Researcher: This site on the probable GTP-binding protein EngB from Bacillota mixes nonpolar strand and helix surfaces with acidic side chains. How can a nanobody cover the greasy parts without stripping water from charges and leaving them unpaired?

The target sequence is MNIVSARLIKSVASMEQCPAGGRPEIALAGRSNVGKSSLLNCLVNRRGLARTSSTPGRTQTINFYLINDRFYLVDLPGYGYARVPERVRVRWGPLIEGYLSRRPELKGVVQIVDLRHPPTEQDVQLYGWLQYHRIPVVVAATKADKLSKNQAIKQLSVVRRTLELQEEDTVIPFSAQTRQGRDELWKLIGQWVEIL

The starting nanobody is QVQLQESGGGLVQAGGSLRLTCALSERLSSRYILGWFRQPPGKEREFVASLFWSGDYTHYTDSVKGRFTISRDNAENTLYLQMNSLKTEDTAVYYCAASNSGVSLRRSWVDYWGQGTQVTVSS

Backbone model:
Amino acid sequence: MNIVSARLIKSVASMEQCPAGGRPEIALAGRSNVGKSSLLNCLVNRRGLARTSSTPGRTQTINFYLINDRFYLVDLPGYGYARVPERVRVRWGPLIEGYLSRRPELKGVVQIVDLRHPPTEQDVQLYGWLQYHRIPVVVAATKADKLSKNQAIKQLSVVRRTLELQEEDTVIPFSAQTRQGRDELWKLIGQWVEIL
Amino acid sequence: QVQLQESGGGLVQAGGSLRLTCALSERLSSRYILGWFRQPPGKEREFVASLFWSGDYTHYTDSVKGRFTISRDNAENTLYLQMNSLKTEDTAVYYCAASNSGVSLRRSWVDYWGQGTQVTVSS
Repeated sequence: MNIVSARLIKSVASMEQCPAGGRPEIALAGRSNVGKSSLLNCLVNRRGLARTSSTPGRTQTINFYLINDRFYLVDLPGYGYARVPERVRVRWGPLIEGYLSRRPELKGVVQIVDLRHPPTEQDVQLYGWLQYHRIPVVVAATKADKLSKNQAIKQLSVVRRTLELQEEDTVIPFSAQTRQGRDELWKLIGQWVEIL
Repeated sequence: QVQLQESGGGLVQAGGSLRLTCALSERLSSRYILGWFRQPPGKEREFVASLFWSGDYTHYTDSVKGRFTISRDNAENTLYLQMNSLKTEDTAVYYCAASNSGVSLRRSWVDYWGQGTQVTVSS
């Protein structure tokens, strides 16, 4: 993917605020601080375009990044804040759920996990929910550069087992630092948006 | 409505090669994932390889990686599986499959199955 332009167009707090125009959308989903902003910046060859937020309690927004004036990368709010009661960790809130289940422009989800750790229960629940609803999803396992080759192989097996992936399901080891996995991820995204 | 027809199976000695062909009755959108499953004797149908119909992304089960190549010919509306360095454990009925899921070629999500073609690898 040759990135000519990438810019934040809109931050929305409700479904009716989402951009009109029918451009394809690829959502980025993951726990807070999993490396989602770094992955987005790596994908679009920009520094600091997407910013990490660690402020608890702030209003959750969905951020729309227009890529080459053709499609959006959609930065969903991070899930998994430590103060979430056990009952509600099965859900990600009405905004995220409404977006994922009802947004017709959504063409696929990049679900982001940290390769250094087993996926959390919330990661498992999100992946299962996306698969149940047949929403296209690929797992990007970030921070792959922090592991040796053998450790990465072992942790990829942990990710696949924990998320109950089948042989036909894809996990992409990713590093924003080394750009590992970037080209493979763009091949999938290009397929989903039918632009590449 | 879409029909898939496999051909190219047969008997081959270990170390040999075969090319399987799957003819599609109509053109599919680029969102389709197509691929091959196989059913070894006495076992359940298992995933072999898949590609998006665009041909830009391919995925293989570990046991065939490096030996099998999945490809397509958009003009001929045809999917291929080139099988090299065949082993006796590759003996199975091979099925062509297509899914409009846009995510993966899971067996339970397959919309269209071929009738299957027998591949037998002798020692």

Modeller: All structures and binding changes here come from computation, not measurement. Numbering runs sequentially along each chain, without an antibody scheme, and mutations are always in the binder.

Researcher: What happens with Y57R/S104E, in CDR2 and CDR3?

Modeller: A large predicted loss. Originally, Y57 hydrogen-bonds to target T170 and E184 and rests against L188, while S104 hydrogen-bonds to target D169. Glutamate might be repelled there, but this candidate has no reliable pose to show which mutation does the damage.

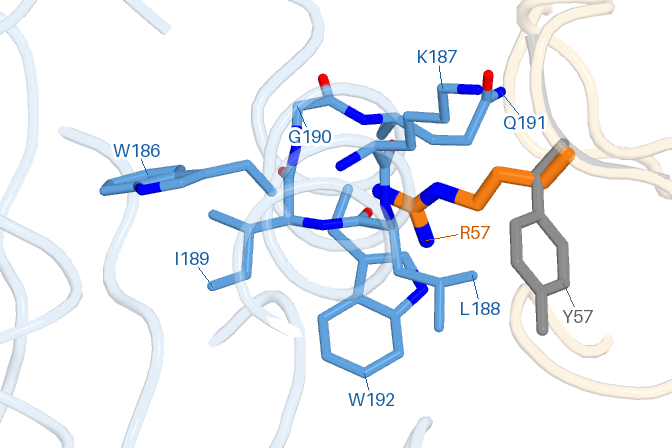
Y57R overlaid on the earlier pose, with the old side chain gray, the new one orange and target residues including K187, L188 and Q191 blue. In every panel, a dashed line is a polar contact in that particular model; some don't hold up in repeat predictions, and the text doesn't count them.

Researcher: And R106K, in CDR3?

Modeller: A predicted gain, making it the current lead. Lysine keeps arginine's salt bridge to target D169, gives up packing against E168 and adds a hydrogen bond to Q131. Elsewhere, binder R31 gains bonds to target Q191 and E194, and the binder's D56 backbone to target K187, so the benefit may be partly indirect.

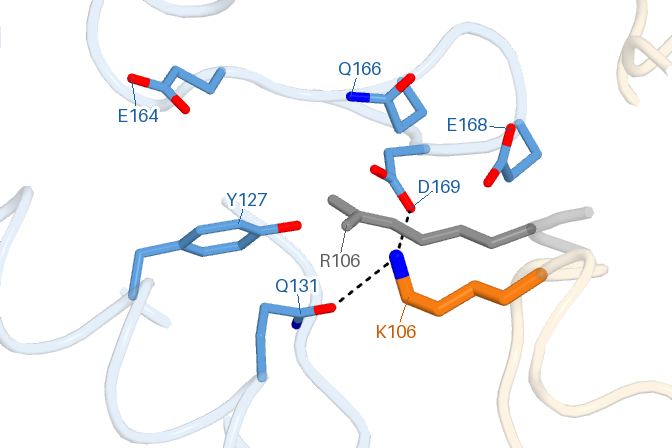
R106K with target Q131, E168 and D169.

Researcher: What about adding S54F/S104T, in CDR2 and CDR3?

Modeller: That is predicted to destabilize the complex greatly. Phenylalanine only grazes target Q191, as serine does. Threonine retains a hydroxyl at 104 yet loses the hydrogen bond to target D169. Its extra methyl may misalign that hydroxyl, though the mutations' effects cannot be separated.

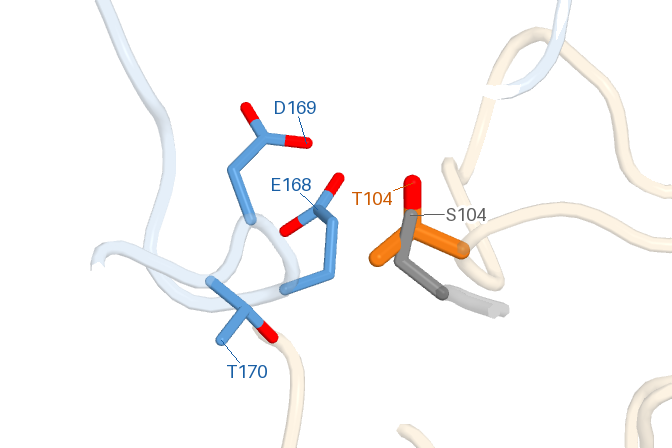
S104T with target E168, D169 and T170.

Researcher: How does Y57A fare?

Modeller: The predicted loss is large. Alanine removes the hydroxyl that bonds to target T170 and E184, along with the ring lying against E184, K187 and L188. No dependable pose emerges, suggesting that this tyrosine anchors CDR2.

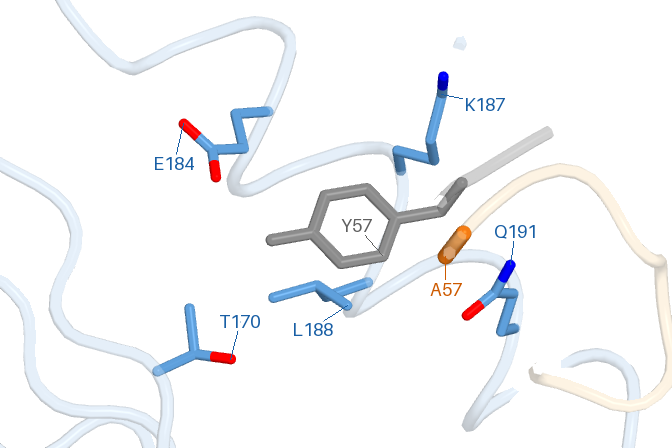
Y57A with target T170, E184, K187 and L188.

Researcher: And V103I/R107K, both in CDR3?

Modeller: A predicted loss. Isoleucine keeps valine's contacts with target L188 and W192, trading Q191 for V138. Either residue at 107 only skims target E168. Binder D56 loses its backbone bond to target K187, but the local contacts offer no clear explanation.

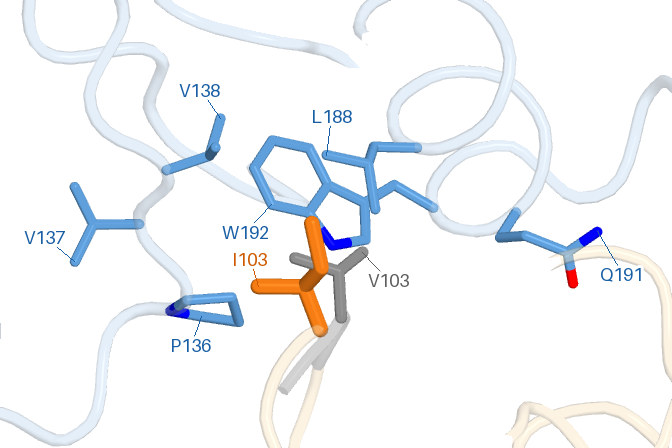
V103I with target V138, L188, Q191 and W192.

Researcher: What does S104G/L105F do in that loop?

Modeller: It brings a large predicted loss. Glycine abandons serine's contacts with target E168 and D169 and may loosen the loop, while phenylalanine, like leucine, hardly reaches E168. A new salt bridge from binder R107 to target E168 does not compensate.

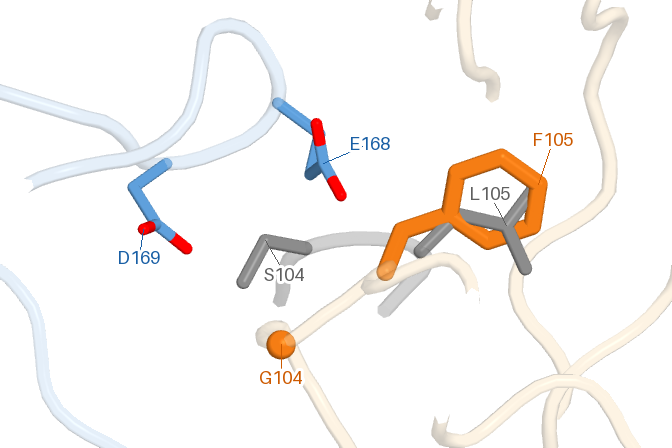
S104G/L105F with target E168 and D169.

Researcher: What about K106R/W109Q, also in CDR3?

Modeller: This pair is predicted to destabilize the complex strongly. Arginine still pairs with target D169. Tryptophan lies against target R134 and P136, whereas glutamine reaches only R134. Losing the broad ring plausibly hurts, but this candidate also reverses the earlier favorable mutation.

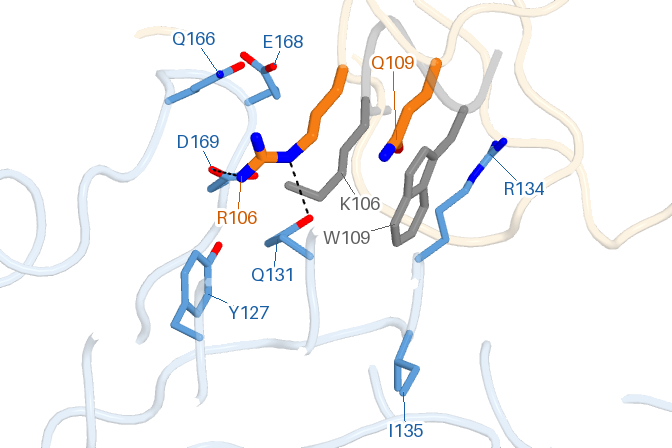
K106R/W109Q with target Q131, R134, E168 and D169.

Researcher: And Y32T/W109Q, which brings in CDR1?

Modeller: Again a large predicted loss, now without a trustworthy pose. In the current lead, Y32 merely brushes target Q191, while W109 covers target R134 and P136. Suspicion falls on the shared W109Q, although Y32 could help shape the binder's loops.

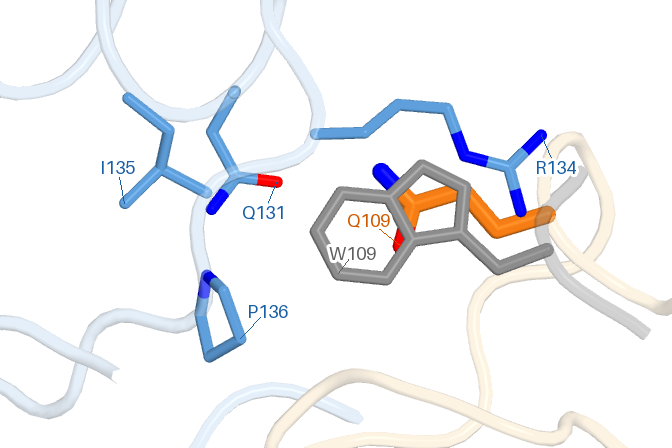
W109Q with target Q131, R134 and P136.

Researcher: How about Y57M?

Modeller: Methionine gives a large predicted loss. It preserves tyrosine's contact with target L188 but cannot supply the hydrogen bonds to T170 and E184. Nonpolar bulk alone seems insufficient at this partly polar spot.

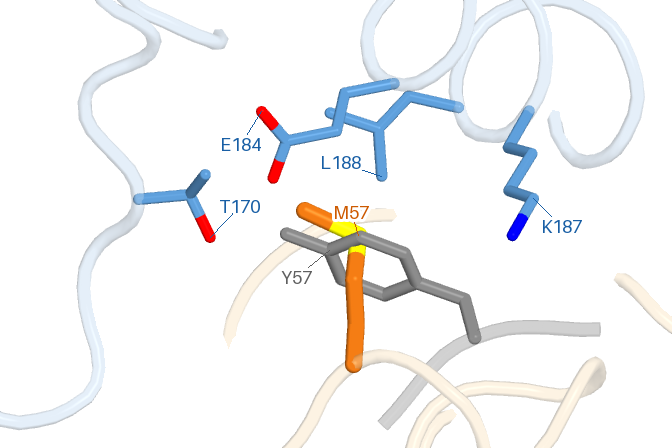
Y57M with target T170, E184 and L188.

Researcher: What comes of D56S/V103F, in CDR2 and CDR3?

Modeller: It is predicted to stabilize the complex and becomes the current lead, retaining R106K. Valine touches target L188, Q191 and W192; phenylalanine spreads across target G108, P136, V137, V138, L188, I189 and W192. Serine loses the D56 backbone bond to target K187. The ring probably helps by filling nonpolar space between strands and helix, though this pair alone cannot establish that.

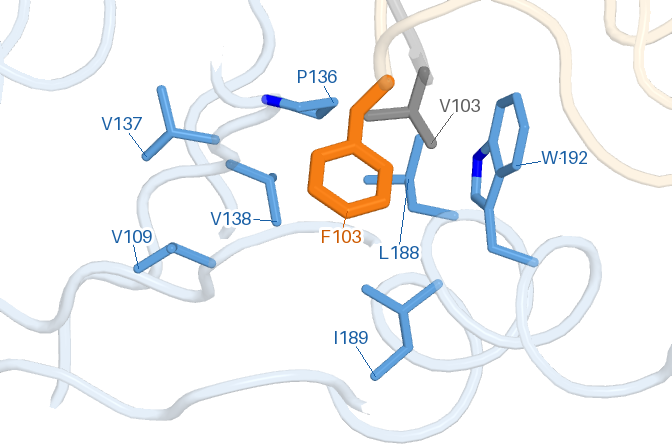
V103F with target P136, V137, V138, L188, I189 and W192.

Researcher: From there, what about F103Y/S104A?

Modeller: A large predicted loss follows. Tyrosine hydrogen-bonds to target Q131 but leaves V138, L188 and I189, perhaps because its hydroxyl suits that nonpolar space poorly. Alanine also removes serine's bond to target D169, so either mutation could be responsible.

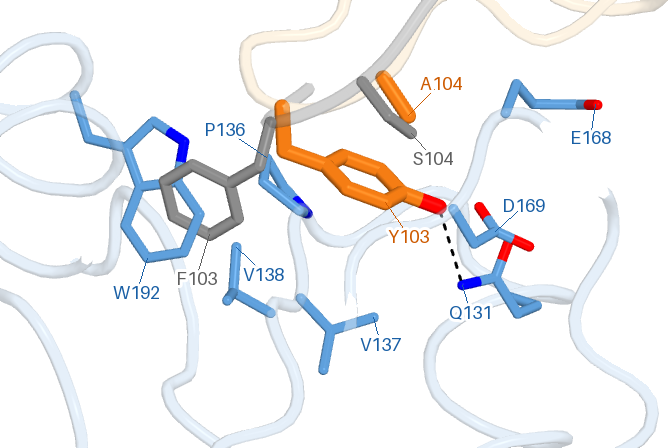
F103Y/S104A with target Q131, P136, D169 and W192.

Researcher: And F52L/F103P, in CDR2 and CDR3?

Modeller: Together they are predicted to destabilize the complex severely. Leucine preserves the contacts of F52 with target L188 and Q191. Proline keeps only target V137, V138 and W192 from the ring's footprint and constrains the backbone. That points toward position 103 without clearing F52L.

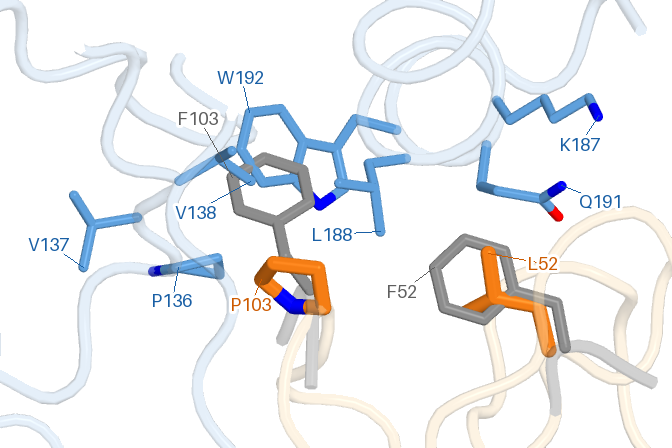
F52L/F103P with target V137, V138, L188, Q191 and W192.

Researcher: What does F103L do alone?

Modeller: It produces a large predicted loss. Leucine still meets target P136 and W192 but no longer reaches V137, V138, L188 or I189. Being hydrophobic is apparently not enough without a matching shape.

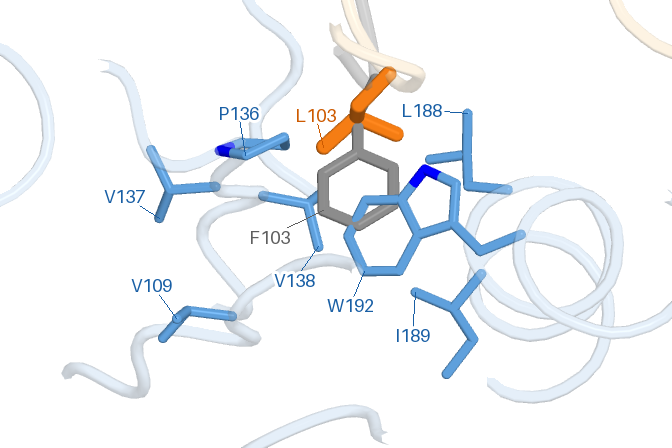
F103L with target P136, V138, L188 and W192.

Researcher: And K106R by itself?

Modeller: Predicted binding is essentially unchanged, and lysine stays. Both residues hydrogen-bond to target Q131 and form a salt bridge with D169; arginine adds packing against Q131. Lysine's earlier advantage therefore seems to depend on the surrounding sequence.

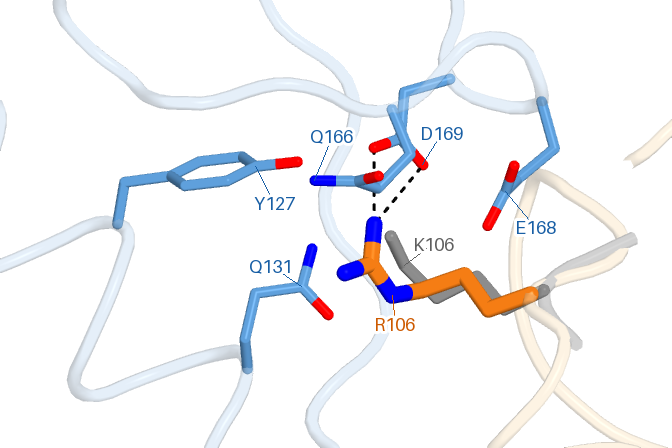
K106R with target Q131, E168 and D169.

Researcher: How does Y57F/W109Y turn out?

Modeller: As a large predicted loss, with no credible pose. Phenylalanine lacks the hydroxyl that bonds to target T170 and E184, and tyrosine offers target R134 and P136 a smaller ring than tryptophan. Keeping both positions aromatic does not suffice, though each mutation's share is unknown.

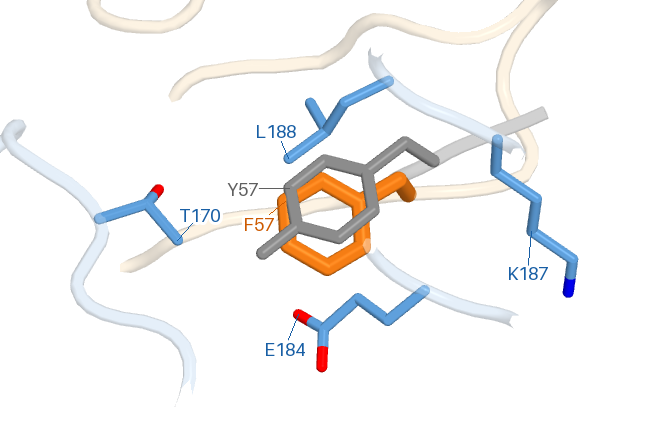
Y57F with target T170, E184, K187 and L188.

Researcher: What about F103V?

Modeller: The reversion is predicted to destabilize the complex. Valine retains only target V138, L188 and W192 from the ring's contacts. Because binder S56 remains, this isolates a benefit from phenylalanine. Valine costs less than the larger leucine, so fit, perhaps against target V138 and L188, appears to matter beyond size.

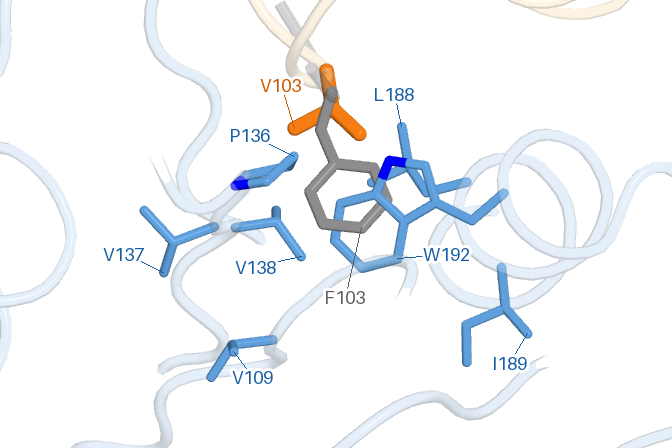
F103V with target V138, L188, I189 and W192.

Researcher: And F52W?

Modeller: The result is a large predicted loss. Phenylalanine sits against target L188 and Q191, where tryptophan may be too bulky. Without a reliable pose for this candidate, crowding remains a guess.

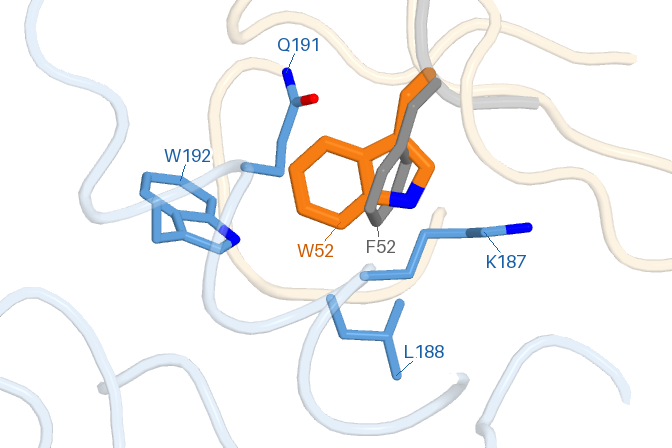
F52W with target K187, L188, Q191 and W192.

Researcher: Which design comes out best overall?

Modeller: The one carrying D56S/V103F/R106K, with a large predicted gain over the start and a confidently modelled interface.

Its sequence is QVQLQESGGGLVQAGGSLRLTCALSERLSSRYILGWFRQPPGKEREFVASLFWSGSYTHYTDSVKGRFTISRDNAENTLYLQMNSLKTEDTAVYYCAASNSGFSLKRSWVDYWGQGTQVTVSS

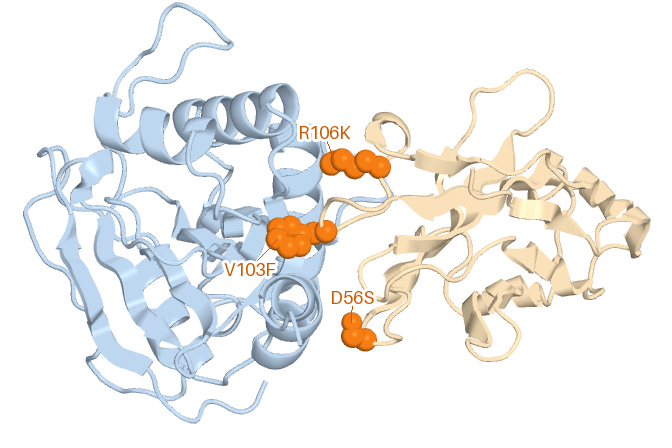
The final complex, with the target pale blue, the binder pale orange and the D56S/V103F/R106K side chains as orange spheres.

Researcher: So what does this target want from a binder?

Modeller: The predictions favor closely fitted rings flanked by polar partners. Binder position 103 prefers phenylalanine, spanning the nonpolar surface from target P136 and V138 to L188 and W192. Position 57 prefers tyrosine, combining packing with hydrogen bonds to target T170 and E184. Binder F52 suits target L188 and Q191, while lysine or arginine at 106 pairs with target D169.

They also favor keeping binder S104 for target D169 and binder W109 for target R134 and P136, although that evidence comes only from paired mutations. Binder S56 has no demonstrated benefit of its own. The changes they disfavor are aliphatic replacements at 103, a larger ring at 52, and substitutions at 57 or 104 that take hydrogen-bond partners away from the target's acidic side chains.